# Fitting a nanobody to a Protofrankia HTH protein

The nanobody covers a largely helical surface of the HTH cro/C1-type domain-containing protein from Protofrankia, where aromatic and aliphatic side chains lie among charged ones, many of them acidic.

Target sequence: MPTFEQVLDEQLADPPFRAEWDRTQLARQVANELVRYRARHNLTQAGLAEQTGLTEAEIVYLEAEEEPSLAALARLSETLELSFQINIDPAHSVVRIHEHPGPRGSVS

Starting nanobody: DVQLVESGGGSVQAGGSLRLSCAASGRTISRLLVAWFRQAPGKEREFVVAIFARSGVASYADSVKGRFTISVDNAKDTVYLQMNSLKPEDTAVYYCAALDPGLSRGERLTYWGLGTQVTVSS

Modelled complex:
Amino acid sequence: MPTFEQVLDEQLADPPFRAEWDRTQLARQVANELVRYRARHNLTQAGLAEQTGLTEAEIVYLEAEEEPSLAALARLSETLELSFQINIDPAHSVVRIHEHPGPRGSVS
Amino acid sequence: DVQLVESGGGSVQAGGSLRLSCAASGRTISRLLVAWFRQAPGKEREFVVAIFARSGVASYADSVKGRFTISVDNAKDTVYLQMNSLKPEDTAVYYCAALDPGLSRGERLTYWGLGTQVTVSS
């Protein structure tokens, strides 16, 4: 008996369906990482805006799961030391967000 | 938690129409991927259609394309399945299911309704 997850994987062959799925994944993962980052560093949305050079309104929109621009992702990567891996594939796209191993970069 | 309640099932002659409803509670439907599945007697449960409630983007099984239409009323947290040109082969228990596509596979749960019977007589 197919699970909903197995059926979902099959339906992702439909391009409009996959595009909406990918938008949802990217937006949610960025939002979650910003919320987690603020919690780890005891920051408000305004404080995060100051650190990143984005406006507070932009931080609010990103945490509301609006689609991030490439410029916003680049700014977040530079200022928060995050790596974004976005694999766009006709069959299945994937988004991964990692903390850059900055001070811990000497740790393997 | 999401609770899903189906309604609108019944009996109809071949060629007829029915409209199923799936009402969600516990969370707003707008963040969910909602689907209909069906299970005929003695057969495996099969996919019918799925929709992202926020955008209305949907994907249909080949067997129902052109006959079934899914839609969402976000104000009522309800998904509808309009079934036209019904065939005896559409006879099944129809289940509403949902998941949150924005959660990772390991974090999200699939929610299921109890089902509603659709019977199509020739």
């Amino acid at each position: 008996m197919p699970t909903f997850e197995q059926v979902l994987d099959e339906q992702l062959a439909d391009p409009p369906f996959r595009a909406e799925w990918d938008r949802t994944q990217l937006a949610r993962q960025v939002a979650n990482e910003l919320v987690r980052y603020r919690a780890r560093h005891n920051l408000t949305q305004a404080g995060l805006a100051e650190q990143t050079g984005l406006t507070e309104a932009e931080i609010v929109y990103l945490e509301a799961e609006e689609e991030p621009s490439l410029a916003a992702l680049a700014r977040l990567s530079e200022t928060l030391e995050l790596s974004f891996q976005i694999n766009i594939d006709p069959a299945h796209s994937v988004v991964r967000i990692h903390e850059h191993p900055g001070p811990r970069g000497s740790v393997s | 938690d999401v609770q899903l309640v189906e309604s609108g099932g019944g009996s109809v002659q071949a060629g007829g129409s029915l409209r199923l409803s799936c009402a969600a509670s516990g969370r707003t439907i707008s963040r969910l991927l909602v689907a209909w599945f069906r299970q005929a007697p003695g057969k495996e449960r099969e996919f019918v259609v799925a929709i992202f409630a926020r955008s209305g983007v949907a994907s249909y099984a080949d067997s129902v394309k052109g006959r079934f239409t899914i839609s969402v009323d976000n104000a009522k947290d309800t998904v509808y399945l309009q079934m036209n040109s019904l065939k005896p082969e559409d006879t099944a228990v129809y289940y509403c299911a949902a998941l949150d596509p924005g959660l990772s596979r390991g974090e999200r749960l699939t929610y299921w309704g109890l089902g509603t019977q659709v019977t199509v007589s020739s």

All structures and outcomes here come from computation, and none has been measured in an experiment. Residues are numbered sequentially along each chain, without an antibody numbering scheme. Every replacement is made in the binder, starting from the incumbent, the best design so far.

## Round 1: p.Gly102Arg

What does p.Gly102Arg in CDR3 do?

Result: Computed binding goes down. Gly102 only grazes target Gln25 and Arg28, whereas arginine forms a backbone hydrogen bond with Arg28 and a salt bridge with Glu65. However, binder Arg31 and Asp100 lose their bridges to Glu65 and Arg28, respectively, which may outweigh the gain.

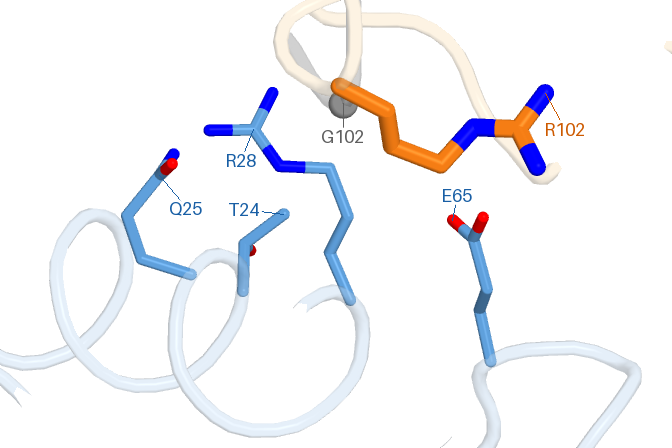
The p.Gly102Arg site, old residue gray and new orange, with target Gln25, Arg28 and Glu65 in blue. In every panel, a dashed line is a polar contact in that particular model; some don't hold up in repeat predictions, and the text doesn't count them.

## Round 2: p.Leu33Glu/p.Ala98Val/p.Arg105Tyr

How does p.Leu33Glu/p.Ala98Val/p.Arg105Tyr, spanning CDR1 and CDR3, fare?

Result: The modelled interaction gets much weaker, and the variant cannot be placed reliably. In the incumbent, Leu33 rests against target Phe4 and Phe17, Ala98 skims Phe4, and Arg105 pairs with Glu5 and Asp9. Burying a carboxylate among aromatic rings is a plausible cost, though it is not tested alone.

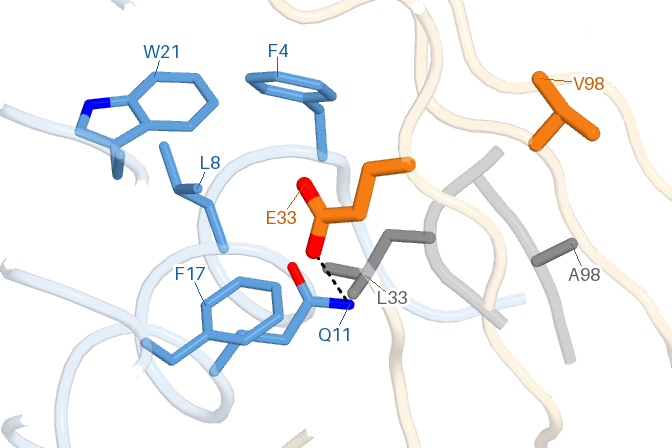
Replacements p.Leu33Glu/p.Ala98Val near target Phe4, Leu8 and Phe17.

## Round 3: p.Phe52Asn/p.Arg54Glu/p.Val57Leu

What follows from p.Phe52Asn/p.Arg54Glu/p.Val57Leu in CDR2?

Result: It comes out far behind in the prediction, with no dependable binding geometry. Phe52 had nestled against target Phe17, Glu20 and Trp21, Arg54 had paired with Glu66, and Val57 had touched Glu20. Lost aromatic packing and charge reversal could both contribute.

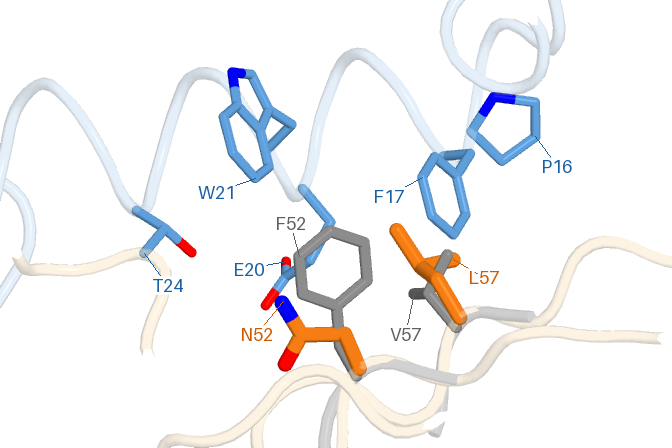
Replacements p.Phe52Asn/p.Val57Leu, laid onto the incumbent's pose, with target Phe17, Glu20 and Trp21.

## Round 4: p.Phe52Tyr/p.Gly102Arg/p.Arg108Asn

Does p.Phe52Tyr/p.Gly102Arg/p.Arg108Asn, in CDR2 and CDR3, help or hurt?

Result: It is expected to reduce affinity greatly. The trio adds a hydroxyl at the aromatic patch, enlarges position 102, and removes the binder arginine that pairs with target Glu5 and leans on Trp21. The new pose is too uncertain to single out a cause.

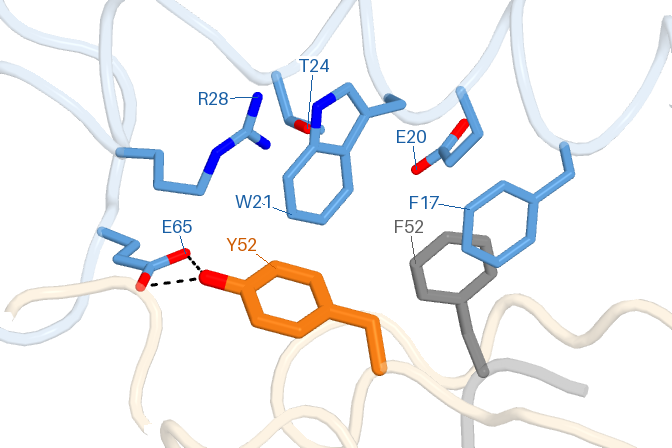
Replacement p.Phe52Tyr beside target Phe17, Glu20 and Trp21.

## Round 5: p.Ser104Pro

How does the design respond to p.Ser104Pro in CDR3?

Result: Computed binding is about the same, and the incumbent stays. Serine has no lasting target contact, and proline merely brushes Asn32 and Arg36. Binder Arg31 and Asp100 lose their salt bridges here too, so those losses alone probably do not explain round 1.

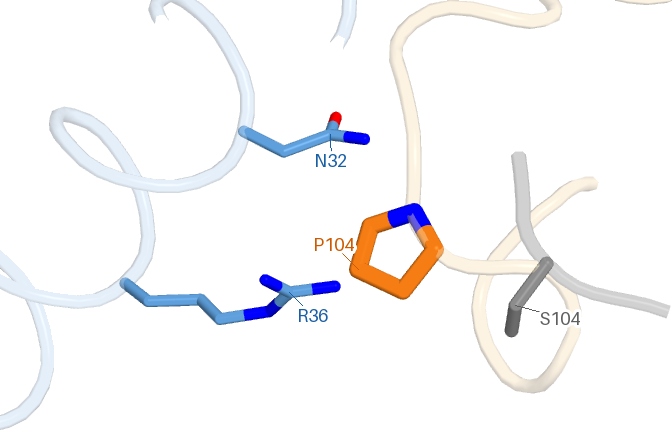
Replacement p.Ser104Pro with target Asn32 and Arg36.

## Round 6: p.Leu33Phe/p.Asp100Glu/p.Leu103Tyr

Where does p.Leu33Phe/p.Asp100Glu/p.Leu103Tyr, in CDR1 and CDR3, finish?

Result: It comes out behind in the prediction. Phe33 adds target Leu8 to leucine's contacts, but Glu100 drops aspartate's bridge to target Arg28, and position 103 trades a faint touch on Arg28 for one on Asn32. The pose shifts, perhaps to accommodate the larger side chains.

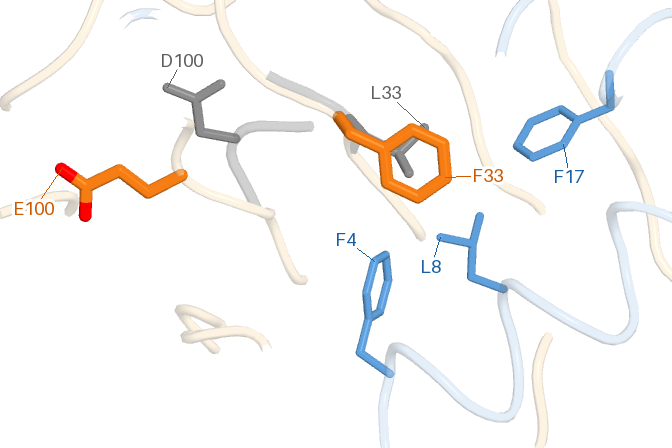
Replacements p.Leu33Phe/p.Asp100Glu, with the old binder laid onto the new pose, near target Phe4, Leu8 and Phe17.

## Round 7: p.Arg105Pro

What is the effect of p.Arg105Pro in CDR3?

Result: The modelled interaction holds roughly level, and the incumbent remains. Proline gives up arginine's salt bridges with target Glu5 and Asp9 and makes no stable contact, suggesting that these bridges are dispensable.

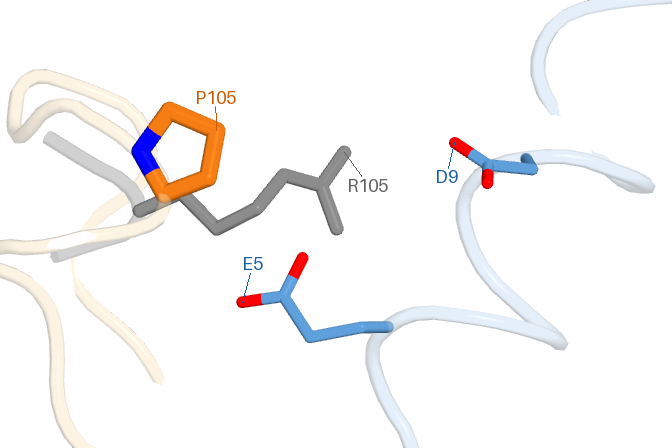
Replacement p.Arg105Pro with target Glu5 and Asp9.

## Round 8: p.Phe52Arg

How does p.Phe52Arg in CDR2 compare?

Result: Computed binding drops, and no trustworthy pose emerges. A flexible, charged side chain seems a poor substitute for the ring lying against target Phe17, Glu20 and Trp21.

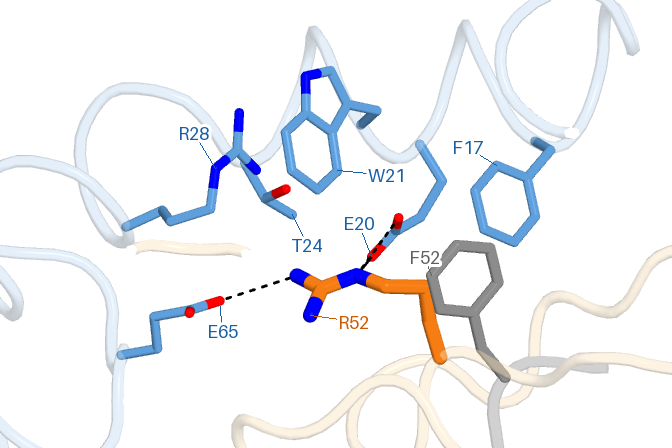
Replacement p.Phe52Arg among target Phe17, Glu20 and Trp21.

## Round 9: p.Leu109Pro

What does p.Leu109Pro in CDR3 do?

Result: The modelled interaction gets stronger, making this the incumbent. Neither residue holds a target contact, so proline may act by shaping the loop. Binder Arg31 gains a hydrogen bond to the target's Glu63 backbone and escapes the like charge of Arg28. Binder Pro101 moves from target Thr24 to Arg28, which loses its bridge with binder Asp100.

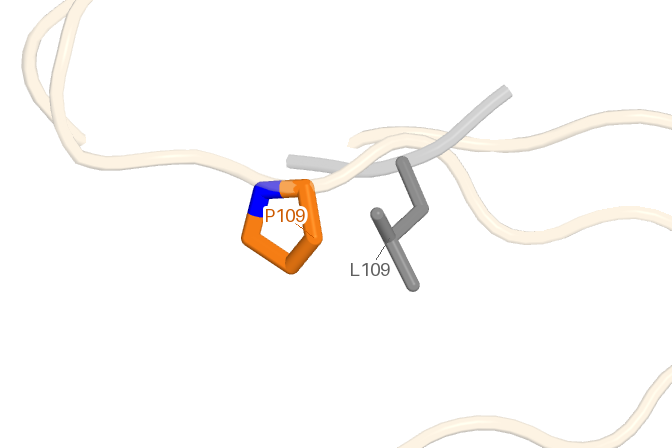
Replacement p.Leu109Pro, with no target residue near enough to draw.

## Round 10: p.Thr28Pro/p.Ser104Pro/p.Gly106Asp

Does p.Thr28Pro/p.Ser104Pro/p.Gly106Asp, in CDR1 and CDR3, help or hurt?

Result: It is expected to reduce affinity. None of these positions engages the target consistently, before or after. The cost may be indirect, since binder Arg31 loses its hydrogen bond to target Glu63 and its packing against Glu65.

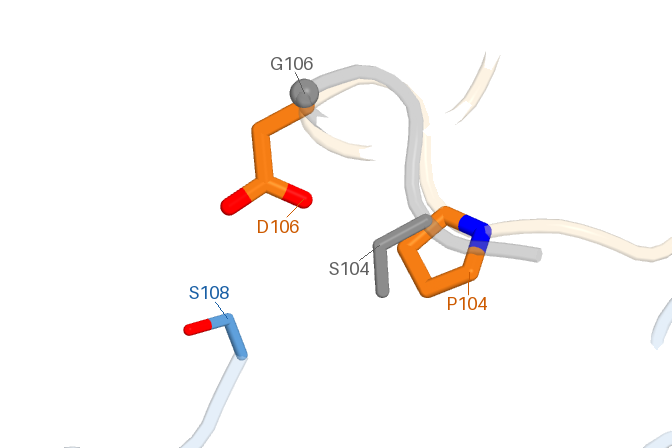
Replacements p.Ser104Pro/p.Gly106Asp with target Ser108.

## Round 11: p.Gly102Arg/p.Ser104Pro/p.Gly106Asp

How does p.Gly102Arg/p.Ser104Pro/p.Gly106Asp in CDR3 fare?

Result: The modelled interaction gets weaker. Position 102 exchanges a backbone hydrogen bond with target Asn32 for one with Arg28, adding packing and a bridge to Glu65. Pro104 scarcely reaches the target, and Asp106 finds no steady partner. Binder Arg31 suffers the same losses as in round 10, possibly offsetting the gains.

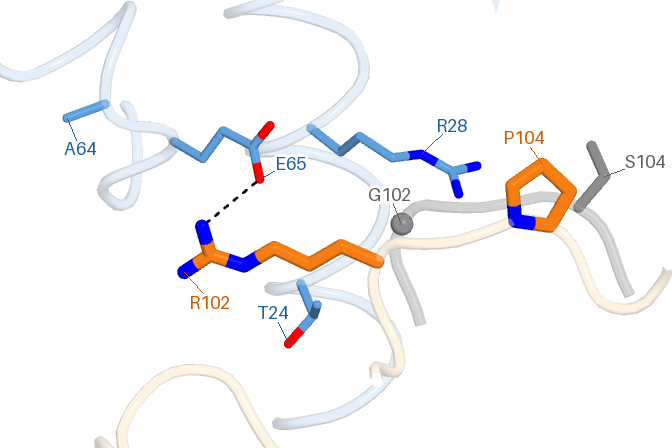
Replacements p.Gly102Arg/p.Ser104Pro near target Thr24, Arg28 and Glu65.

## Round 12: p.Gly102Arg

What does p.Gly102Arg do alone, now that Pro109 is present?

Result: Computed binding goes down sharply. Arginine again swaps the bond with target Asn32 for contacts with Arg28 and Glu65, while binder Pro101 comes away from Arg28. These changes do not readily explain so large a drop.

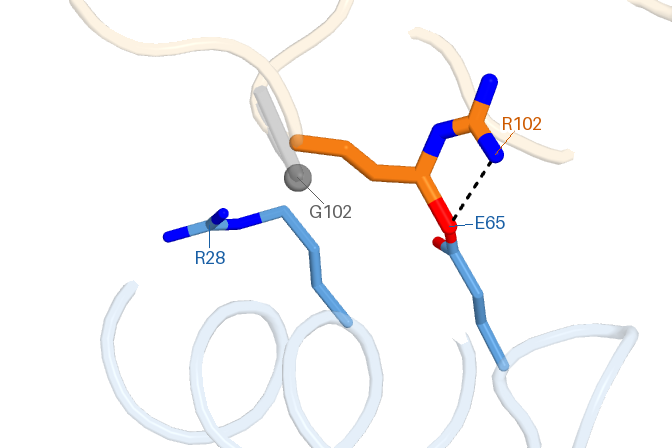
Replacement p.Gly102Arg with target Arg28 and Glu65.

## Round 13: p.Pro109Lys

Where does p.Pro109Lys in CDR3 finish?

Result: Lysine comes out behind in the prediction. Like proline and leucine, it has no persistent target contact. Proline's advantage over both is consistent with a benefit from its restricted backbone.

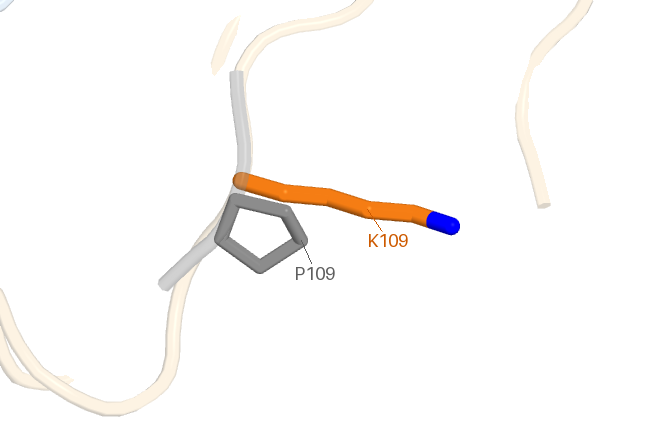
Replacement p.Pro109Lys, with no target residue in drawing range.

## Round 14: p.Ser55Asp

What follows from p.Ser55Asp in CDR2?

Result: The modelled interaction weakens. Serine hydrogen-bonds to target Glu20, whereas aspartate sets a negative charge against that carboxylate. Repulsion in place of a hydrogen bond is the likely cost.

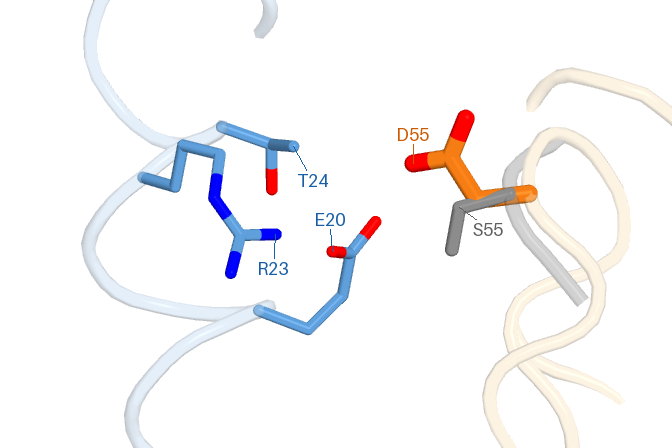
Replacement p.Ser55Asp beside target Glu20, Arg23 and Thr24.

## Round 15: p.Thr28Pro/p.Ala53Gly/p.Gly102Arg

How does p.Thr28Pro/p.Ala53Gly/p.Gly102Arg, one replacement per CDR, compare?

Result: Computed binding goes up, and all three enter the incumbent. Arg102 gives up glycine's bond to target Asn32, bridges to Glu65 and now hydrogen-bonds to the Glu63 backbone, a contact binder Arg31 relinquishes. Binder positions 28 and 53 lack stable target contacts before and after. Since arginine alone does poorly, one or both may help it settle differently, but their roles are not separated.

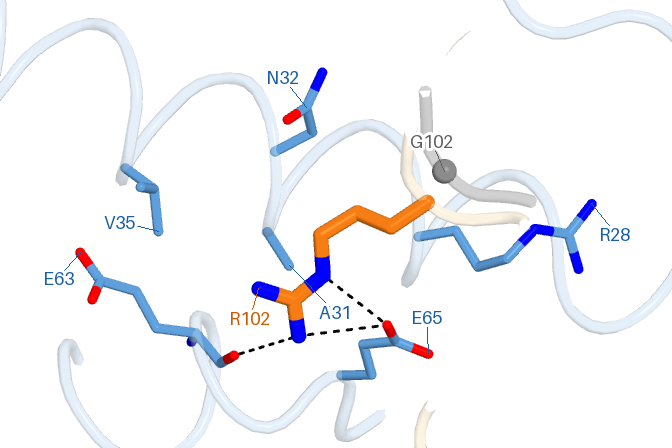
Replacement p.Gly102Arg with target Asn32, Glu63 and Glu65.

## Round 16: p.Leu33Ile/p.Pro101Arg/p.Arg102Pro

What is the effect of p.Leu33Ile/p.Pro101Arg/p.Arg102Pro, in CDR1 and CDR3?

Result: The variant falls far behind in the prediction. Ile33 keeps target Phe4 but trades Leu8 for Trp21. Arg101 loses proline's packing against Trp21 and Arg28, and Pro102 rests on Asn32 instead of engaging Glu63 and Glu65. The CDR3 losses plausibly matter, though no replacement is isolated.

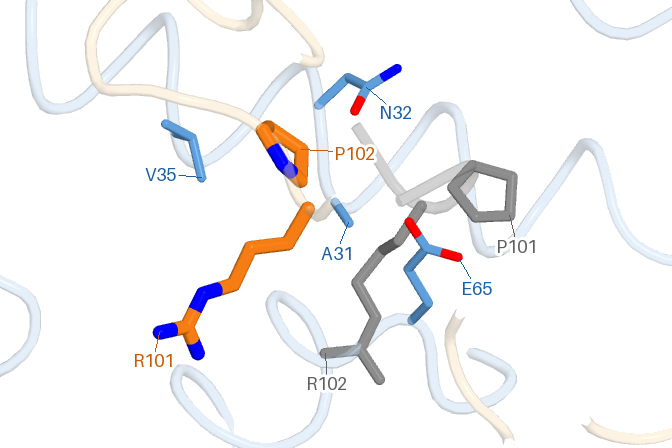
Replacements p.Pro101Arg/p.Arg102Pro, with the old binder laid onto the new pose, near target Asn32 and Glu65.

## Round 17: p.Leu103Ile

Does p.Leu103Ile in CDR3 help or hurt?

Result: It is expected to reduce affinity. Leucine lightly touches target Asn32, and isoleucine keeps no regular contact. So small a difference leaves the outcome largely unexplained.

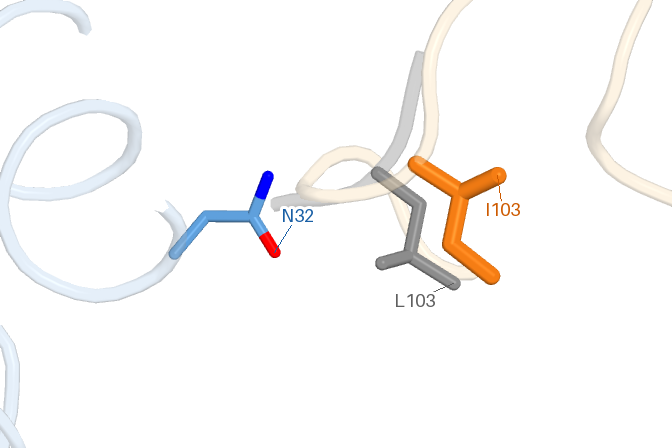
Replacement p.Leu103Ile near target Asn32.

## Round 18: p.Arg54Phe

How does the design respond to p.Arg54Phe in CDR2?

Result: The modelled interaction gets far weaker. Arginine hydrogen-bonds to the target's Ala64 backbone, lies against Glu65 and pairs with Glu66, whereas phenylalanine only leans on Arg23. Binder Arg102 also loses its bond to Glu63. This acidic stretch appears to favor a positively charged hydrogen-bond donor.

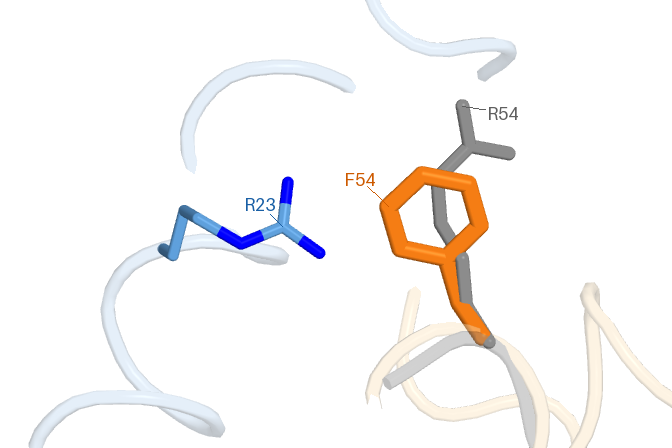
Replacement p.Arg54Phe, with the old binder laid onto the new pose, beside target Arg23.

## The design with p.Thr28Pro/p.Ala53Gly/p.Gly102Arg/p.Leu109Pro

The best design overall combines rounds 9 and 15. It comes out far ahead of the start in the prediction, with an interface modelled at moderate confidence.

Final nanobody: DVQLVESGGGSVQAGGSLRLSCAASGRPISRLLVAWFRQAPGKEREFVVAIFGRSGVASYADSVKGRFTISVDNAKDTVYLQMNSLKPEDTAVYYCAALDPRLSRGERPTYWGLGTQVTVSS

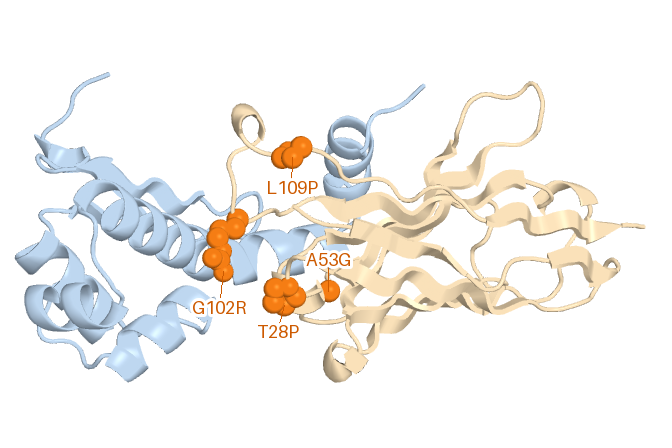
The whole final complex, target pale blue and binder pale orange, with side chains that differ from the start as orange spheres.

## What this target wants from a binder

The predictions favor a nonpolar core. Binder Leu33, Phe52 and Pro101 together cover target Phe4, Leu8, Phe17 and Trp21. Framework Phe37 and Phe47 add packing around target Val7, although neither is varied.

Around that core, they favor partners for the target's acids: Arg54 for Glu66, a neutral hydrogen-bonding Ser55 for Glu20, and Arg102 for Glu65, the last only alongside Pro28 and Gly53. Away from direct contact, proline is preferred at binder position 109, and at the edge leucine is preferred to isoleucine at 103.

The predictions argue against charge in the aromatic patch, an acid facing target Glu20, and the loss of binder Arg54. They also caution against judging a salt bridge in isolation: those of binder Arg105 appear expendable, and the value of Arg102 depends on the loops around it.